# A Nanobody Against the Curli Assembly Protein CsgC: Changes at One Interface

The surface covered here belongs to CsgC, a curli assembly protein from Mesorhizobium. It combines oily helix residues near the start of the chain with strands that carry both greasy and polar side chains, joined by small, polar loops. The binder is a nanobody, which meets this surface mainly through its long third loop, CDR3, with help from CDR1 and the framework.

Target, CsgC: MSIKPHFFAALAPVLLSTASEASMSDQVISGEILDNRITACGVSIDDGQMATLRPFIETSANISGIFRVSVTKRSVSGTSMMNQDNAFSAGSLGNVRLVVDRPSKLSIQMIVNDADGRALCRLAAEIDLKPAEVRT

Starting nanobody: QVKLQQSGGGLVQPGGSLRLSCAASESVFGIISMGWYRQAPGNQRELVATITGDGRTTYADSVKGRFTISRDNAKNTVYLQMNNLEPGDTAVYYCNLLRRLTSDIALLYWGQGTQVTVSS

Backbone model:
């Protein structure tokens, strides 16, 4: 039987790990903090076979607003681009993640604004996602 | 913005049953998979069950034969029927949804978590 490989359809459900919540060894790409209510911000990247990117801010304040994430992904299969605007509340960017395969090169841009349009965090980074380590 | 709202769960005796629900706040195009994971205190979040966009299912060995994942596409909802529950099933249960955004970029959404406690 011939199976057409499809990057996310064939592998993604099994390869999604618990690392997004429990892992403390994830790579963190720090953003520029633009408001003193924010103690940290950026994008966390796990070390799974599929890279899972988690946008975040850290604050004790009950902030709401909008954040935009833009990703340009370059790999041997070509270039892909995405933009996502997402609302957030309660000082948390929520539980949405971006998933990309490895290896690839990413250009990531993010801006987080509160409900009044004040900038809270900004990030622009280039990331070289290496092949995942081969493990059982 | 898609949000996953979980419901169900609670306290149940060993041998009992629960049905967890996870509803997407709106229709989602391009679903690759939906799934259930669980995390007990001090442990990593582990896979429990998945269902792909074309309906294929997988289960962790520890729940196979006792748990059933199913989907109602009209309601944008995934379910986990949990039968013959054991104390070892005690955990916070999380649903997720993976959807295609481009040919090789996807979005992964997590629900807020639902506590399940199996105790006599």
């Amino acid at each position: 039987m011939s199976i057409k490989p499809h990057f996310f359809a064939a592998l993604a459900p099994v390869l999604l790990s618990t690392a997004s919540e429990a892992s403390m060894s994830d790579q963190v790409i720090s953003g520029e903090i633009l408001d003193n209510r924010i103690t940290a911000c950026g994008v966390s990247i796990d070390d799974g076979q599929m890279a899972t990117l988690r946008p975040f801010i850290e604050t004790s304040a009950n902030i709401s607003g909008i954040f935009r994430v833009s990703v340009t992904k370059r790999s041997v299969s070509g270039t892909s681009m995405m933009n996502q605007d997402n609302a957030f509340s309660a000082g948390s960017l929520g539980n949405v993640r971006l998933v990309v395969d490895r290896p690839s090169k990413l250009s990531i841009q993010m801006i987080v604004n509160d409900a009044d349009g004040r900038a809270l965090c900004r990030l622009a980074a280039e990331i070289d996602l290496k092949p995942a380590e081969v493990r059982t | 913005q898609v949000k996953l709202q979980q419901s169900g769960g609670g306290l149940v005796q060993p041998g009992g049953s629960l049905r967890l629900s996870c509803a997407a706040s709106e229709s989602v195009f391009g679903i690759i998979s939906m799934g259930w994971y669980r995390q007990a205190p001090g442990n990593q979040r582990e896979l429990v069950a998945t269902i792909t966009g074309d309906g294929r299912t997988t289960y962790a060995d520890s729940v196979k034969g006792r748990f059933t994942i199913s989907r109602d596409n009209a309601k944008n909802t995934v379910y986990l029927q949990m039968n013959n529950l054991e104390p070892g099933d005690t955990a916070v249960y999380y649903c997720n949804l993976l959807r295609r955004l481009t040919s090789d970029i996807a979005l992964l959404y997590w629900g807020q978590g639902t506590q399940v406690t199996v105790s006599s």

In the starting model, the binder's Leu98, Ile105 and Leu108, all in CDR3, lay against oily parts of the target, while its Asp104 paired with the target's Lys73. The backbone of CDR3 ran beside a target strand, bonding to Val99 and Arg97. In the framework, the binder's Arg45 formed a salt bridge with the target's Glu21.

The structures are modelled, and the changes in binding are predictions, not measurements. Each variant is compared with the incumbent, the best design so far.

Variant 1. The change was valine in place of Ile105, in CDR3. The variant ranked far lower than the incumbent, which was kept. Ile105 had packed on the target's Lys73, Ser80, Met82 and Val100. Valine is also oily but slightly smaller, and the model did not place it reliably, so its new contacts cannot be read. Lost packing is a plausible reason, though so small a trim hardly explains so large a drop.

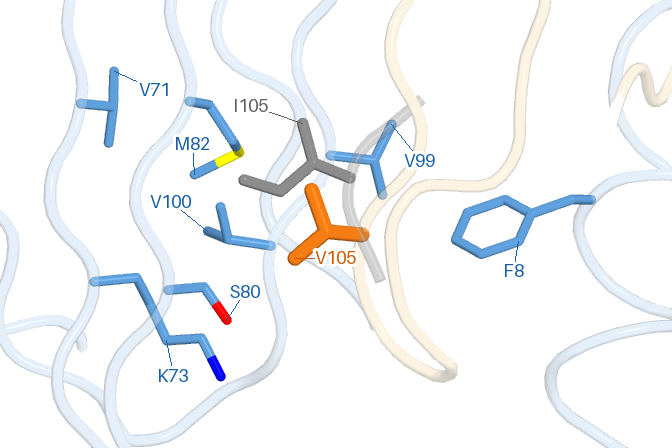
Valine in place of the binder's Ile105, with the old side chain gray, the new one orange and target residues including Lys73, Ser80, Met82 and Val100 blue. Dashes in these pictures mark polar contacts in a single prediction; a bond that most other predictions lack is treated as absent in the text.

Variant 2. The change was phenylalanine in place of Leu108, near the end of CDR3. It was a far poorer predicted binder, and the incumbent stayed. Leu108 had packed on the target's Leu16, Arg97 and Val99, while its backbone bonded to that of Arg97. No trustworthy placement emerged for the phenylalanine. The larger aromatic ring may simply have been too bulky for the space leucine had filled.

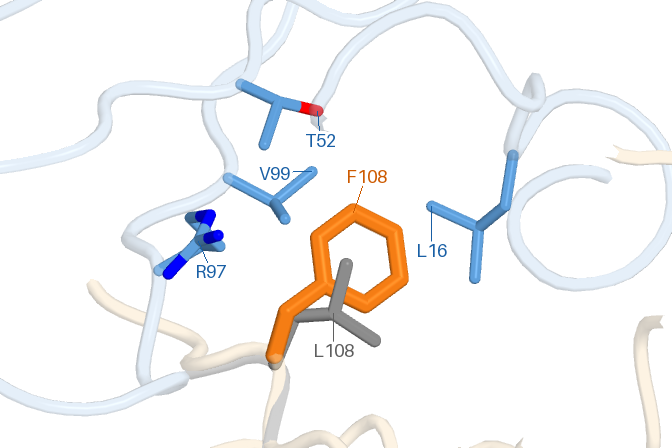
Phenylalanine in place of the binder's Leu108, laid onto the earlier design's pose, with the target's Leu16, Thr52, Arg97 and Val99.

Variant 3. The change was tryptophan in place of Ala106, in CDR3. The ranking was essentially level, so the incumbent was retained. Ala106 had touched the target's Phe8 and shared a backbone hydrogen bond with Val99. Tryptophan kept that bond and packed on the target's Met50, Val99 and Val100. Elsewhere, however, the binder's Ile32 lost its contact with Phe8, and its Leu98 lost Val99. The new packing and these losses may have roughly cancelled.

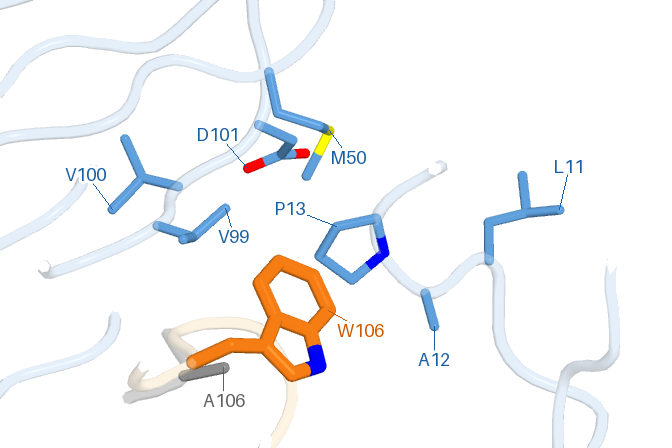
Tryptophan in place of the binder's Ala106, with target residues including Met50, Val99 and Val100.

Variant 4. The change was valine in place of Leu98, at the start of CDR3. This variant was expected to be a much weaker binder, and the incumbent held its place. Leu98 had packed on the target's Ala12 and Val99. The valine had no dependable modelled position, so there are no new contacts to compare. A shorter side chain probably filled this oily patch less well.

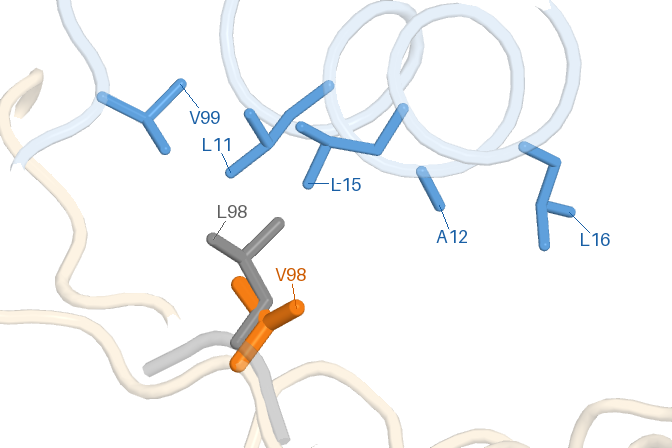
Valine in place of the binder's Leu98, with target residues including Leu11, Ala12, Leu15 and Val99.

Variant 5. Two changes in CDR3 were made together: isoleucine in place of Leu101 and isoleucine in place of Leu108. The pair ranked lower, and the incumbent was unchanged. Leu101 had packed on the target's Met82, and Leu108 on Leu16, Arg97 and Val99. Neither isoleucine was placed with confidence. Isoleucine matches leucine in size and oiliness but branches differently, so shape may have mattered; which change did the harm cannot be told.

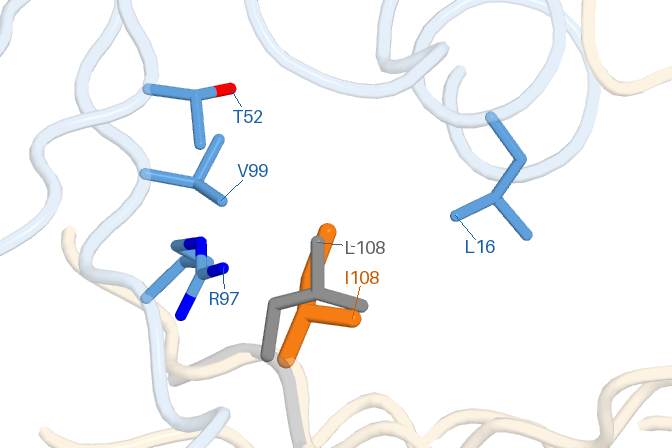
Isoleucine in place of the binder's Leu108, with the target's Leu16, Thr52, Arg97 and Val99.

Variant 6. The change was serine in place of Asp104, in CDR3. It was a poorer predicted binder, so the incumbent remained. Asp104 had formed a salt bridge with the target's Lys73 and a hydrogen bond to Ser80, despite sitting close to the like-charged Asp101. Serine kept a hydrogen bond to Lys73 and some packing there, and the binder's Leu98 gained a contact with Leu11. Being small and neutral, serine probably gave up the attraction between opposite charges without offering much in return.

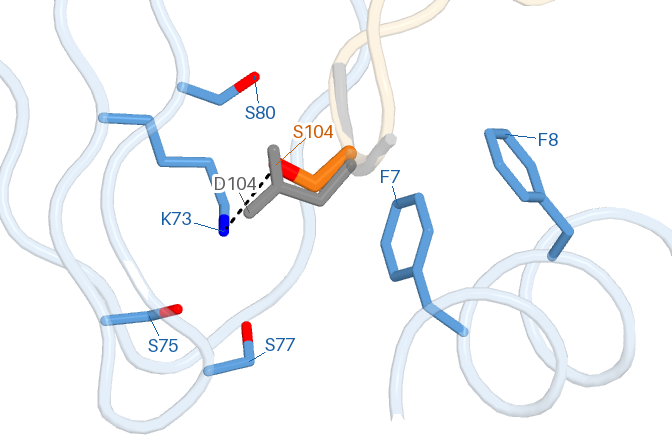
Serine in place of the binder's Asp104, with target residues including Lys73, Ser77 and Ser80.

Variant 7. Two changes in CDR3 were made together: methionine in place of Asp104 and valine in place of Tyr109. The variant ranked higher and became the incumbent, carrying both changes. Methionine gave up the salt bridge with the target's Lys73 but packed along Lys73, Ser77, Gly78, Thr79 and Ser80. Valine, like the tyrosine before it, packed on the target's Val96. The binder's Tyr37 also gained a hydrogen bond to the backbone of Leu15, while its Leu101 lost Met82 and its Ala106 lost Phe8. This result alone cannot divide the credit between the two changes.

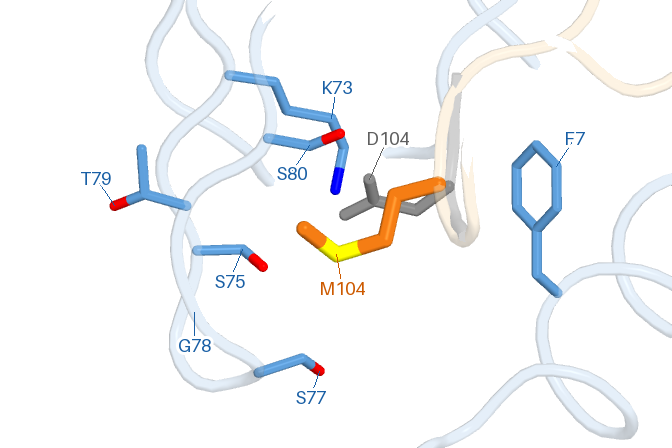
Methionine in place of the binder's Asp104, with target residues including Lys73, Ser77, Gly78, Thr79 and Ser80.

Variant 8. Two changes in CDR3 were made together: tyrosine in place of Leu98 and serine in place of Leu101. The pair ranked far lower, and the incumbent stood. Leu98 now packed on the target's Leu11 and Leu15, whereas Leu101 made only marginal contact with Met82, Gln84 and Leu98. Neither new side chain had a reliable placement. Both changes put polar groups where oily ones had been, which may have been costly, but their shares cannot be separated.

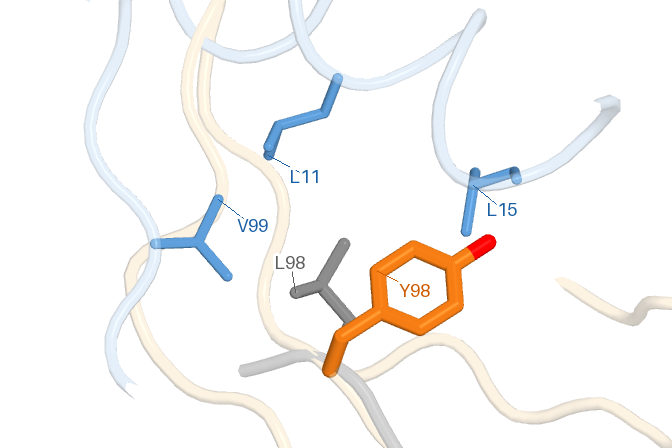
Tyrosine in place of the binder's Leu98, laid onto the earlier design's pose, with the target's Leu11, Leu15 and Val99.

Variant 9. The change was aspartate in place of Met104, restoring the original residue while Val109 stayed. It was a better predicted binder and became the incumbent. Methionine's packing along Ser77 to Ser80 gave way to salt bridges with the target's Lys4 and Lys73 and hydrogen bonds to Ser77 and Ser80. Opposite charges probably outweighed the lost packing, even with the target's Asp101 nearby. The design now differed from the start only by valine at 109, so the two steps together imply that this valine was itself a predicted gain.

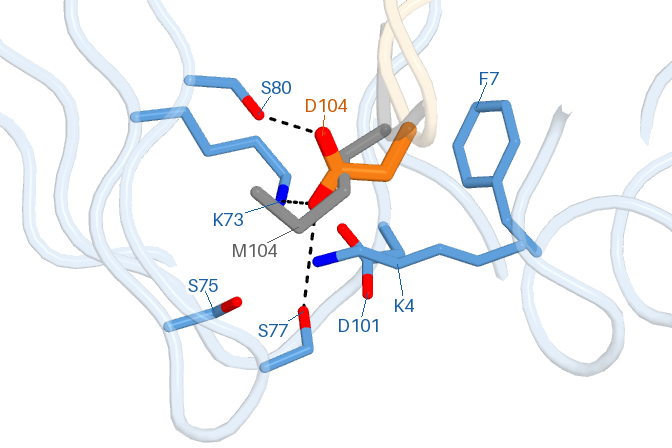
Aspartate in place of the binder's Met104, with target residues including Lys4, Lys73, Ser77, Ser80 and Asp101.

Variant 10. The change was arginine in place of Leu107, in CDR3. The variant was expected to be a far weaker binder, and the incumbent was kept. Leu107 had packed on the target's Val96. The arginine could not be placed with confidence. A long, charged side chain was probably a poor substitute for an oily one beside valine.

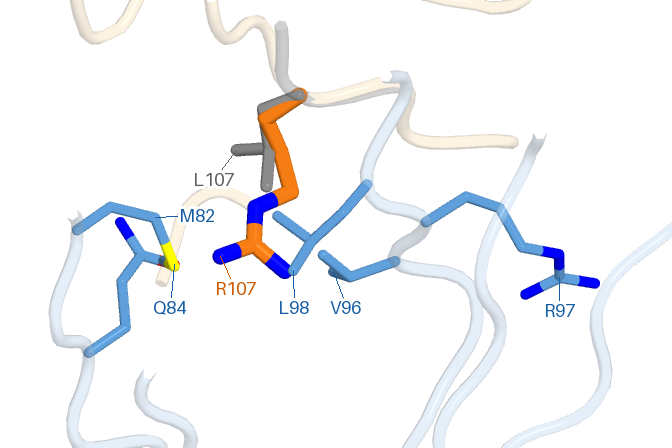
Arginine in place of the binder's Leu107, laid onto the earlier design's pose, with target residues including Gln84, Val96 and Leu98.

Variant 11. The change was methionine in place of Leu101, in CDR3. It ranked about level with the incumbent, which stayed. Leu101 had only grazed the target's Met82, Gln84 and Leu98, and methionine did little more than graze Met82 and Gln84. The binder's Leu108 lost its packing on Val99. Swapping one oily side chain for another at the margin of the interface probably changed little.

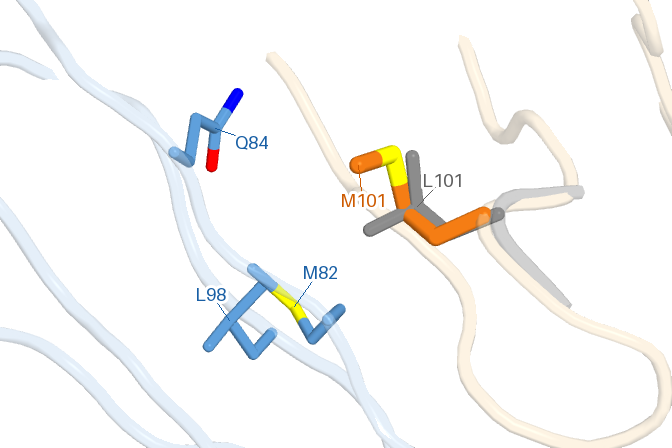
Methionine in place of the binder's Leu101, with the target's Met82, Gln84 and Leu98.

Variant 12. The change was tyrosine in place of Thr102, in CDR3. It was a far poorer predicted binder, leaving the incumbent in place. Thr102 had made slight contact with the target's Met1, Ser80 and Met81, whereas tyrosine packed firmly on Met81 and Met82. Against that, the binder's Ile32 lost Ile3 and Leu11, and its Arg100 lost a hydrogen bond to the backbone of Met1. The larger ring may have disturbed its surroundings, but the contacts do not fully explain so large a fall.

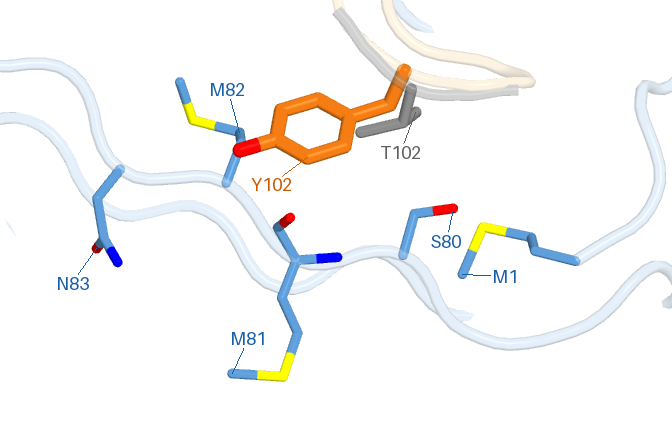
Tyrosine in place of the binder's Thr102, with target residues including Met1, Ser80, Met81 and Met82.

Variant 13. The change was phenylalanine in place of Ser103, in CDR3. The variant ranked higher and became the incumbent. Ser103 had packed on the target's Lys4 and shared a backbone hydrogen bond with it. Phenylalanine instead packed across Ser77, Gly78, Thr79 and Ser80. The binder's Asp104 lost its salt bridge with Lys4 but gained packing on Lys73. The broad aromatic ring probably covered more of the target's small loop residues than serine could.

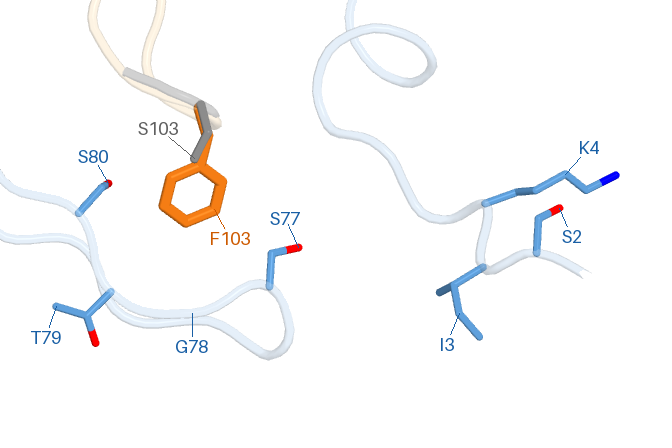
Phenylalanine in place of the binder's Ser103, with target residues including Lys4, Ser77, Gly78, Thr79 and Ser80.

Variant 14. The change was glutamine in place of Leu107, in CDR3. There was no real difference in rank, and the incumbent was retained. Leucine had packed on the target's Val96; glutamine kept that contact and added a hydrogen bond to Gln84. The binder's Ser33 gained Leu15, while its Gln44 lost Thr18. Glutamine is polar but uncharged, and its new bond may have offset the loss of an oily side chain.

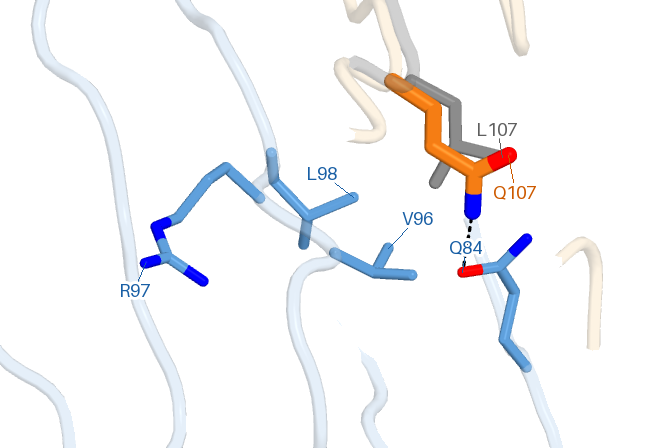
Glutamine in place of the binder's Leu107, with target residues including Gln84, Val96 and Leu98.

Variant 15. Two changes in CDR3 were made together: lysine in place of Ala106 and glutamine in place of Leu107. The pair ranked about the same as the incumbent, which stayed. Lysine kept the backbone hydrogen bond with the target's Val99 but lost alanine's packing on Phe7. Glutamine again bonded to Gln84 and packed on Val96. The binder's Asp104 gained a hydrogen bond to Ser77, while Ile32 lost Phe8 and Leu98 lost Leu11. These mixed gains and losses may have balanced.

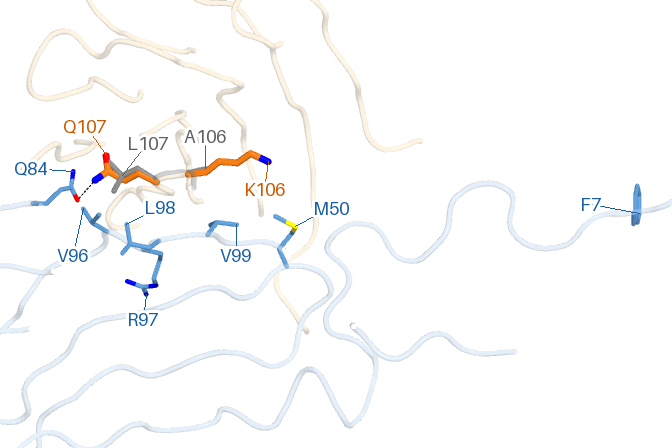
Lysine in place of the binder's Ala106 and glutamine in place of its Leu107, with target residues including Phe7, Gln84, Val96 and Val99.

The overall best was variant 13, which carries phenylalanine at 103 and valine at 109. It ranked far higher than the starting design, and its modelled interface is held with moderate confidence.

Best design: QVKLQQSGGGLVQPGGSLRLSCAASESVFGIISMGWYRQAPGNQRELVATITGDGRTTYADSVKGRFTISRDNAKNTVYLQMNNLEPGDTAVYYCNLLRRLTFDIALLVWGQGTQVTVSS

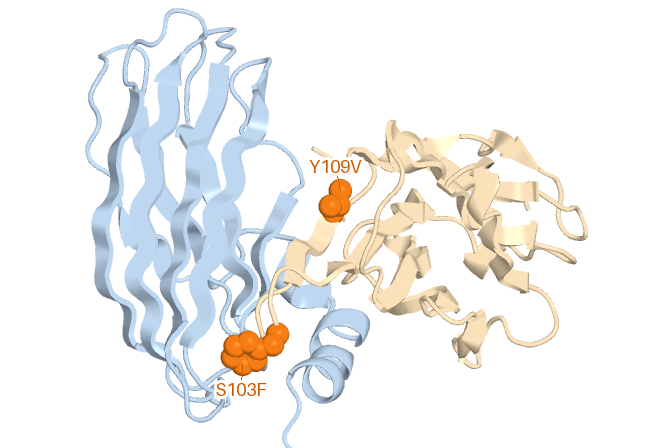
The whole final complex, with the target pale blue, the binder pale orange and the side chains that differ from the start shown as orange spheres.

## What This Target Wants from a Binder

The predictions favor a CDR3 with well-fitted oily side chains around one negative charge. Leucine at 98 and isoleucine at 105 suit the target's oily surface, and even the slightly smaller valine was predicted to be costly at either position. Leucine is also favored at 108, where phenylalanine fared far worse; isoleucine is doubtful there, having been tried only alongside another change.

At 104, aspartate is the best choice seen, facing the target's Lys73; serine was a poor replacement, and methionine ranked below aspartate once valine was at 109. That valine, against the target's Val96, is favored over tyrosine. At 103, a broad aromatic ring suits the small residues from Ser77 to Ser80, yet aromatic bulk next door at 102 is best avoided.

Other positions look more forgiving. Position 107 accepted leucine or glutamine but not arginine. Position 106 tolerated tryptophan, and lysine when paired with glutamine at 107, perhaps because its backbone bond to Val99 survived each time. Position 101 accepted methionine, while isoleucine and serine there remain unresolved because each was tried with a second change. The framework contacts, including the binder's Arg45 with the target's Glu21, were never varied, so their importance is still open.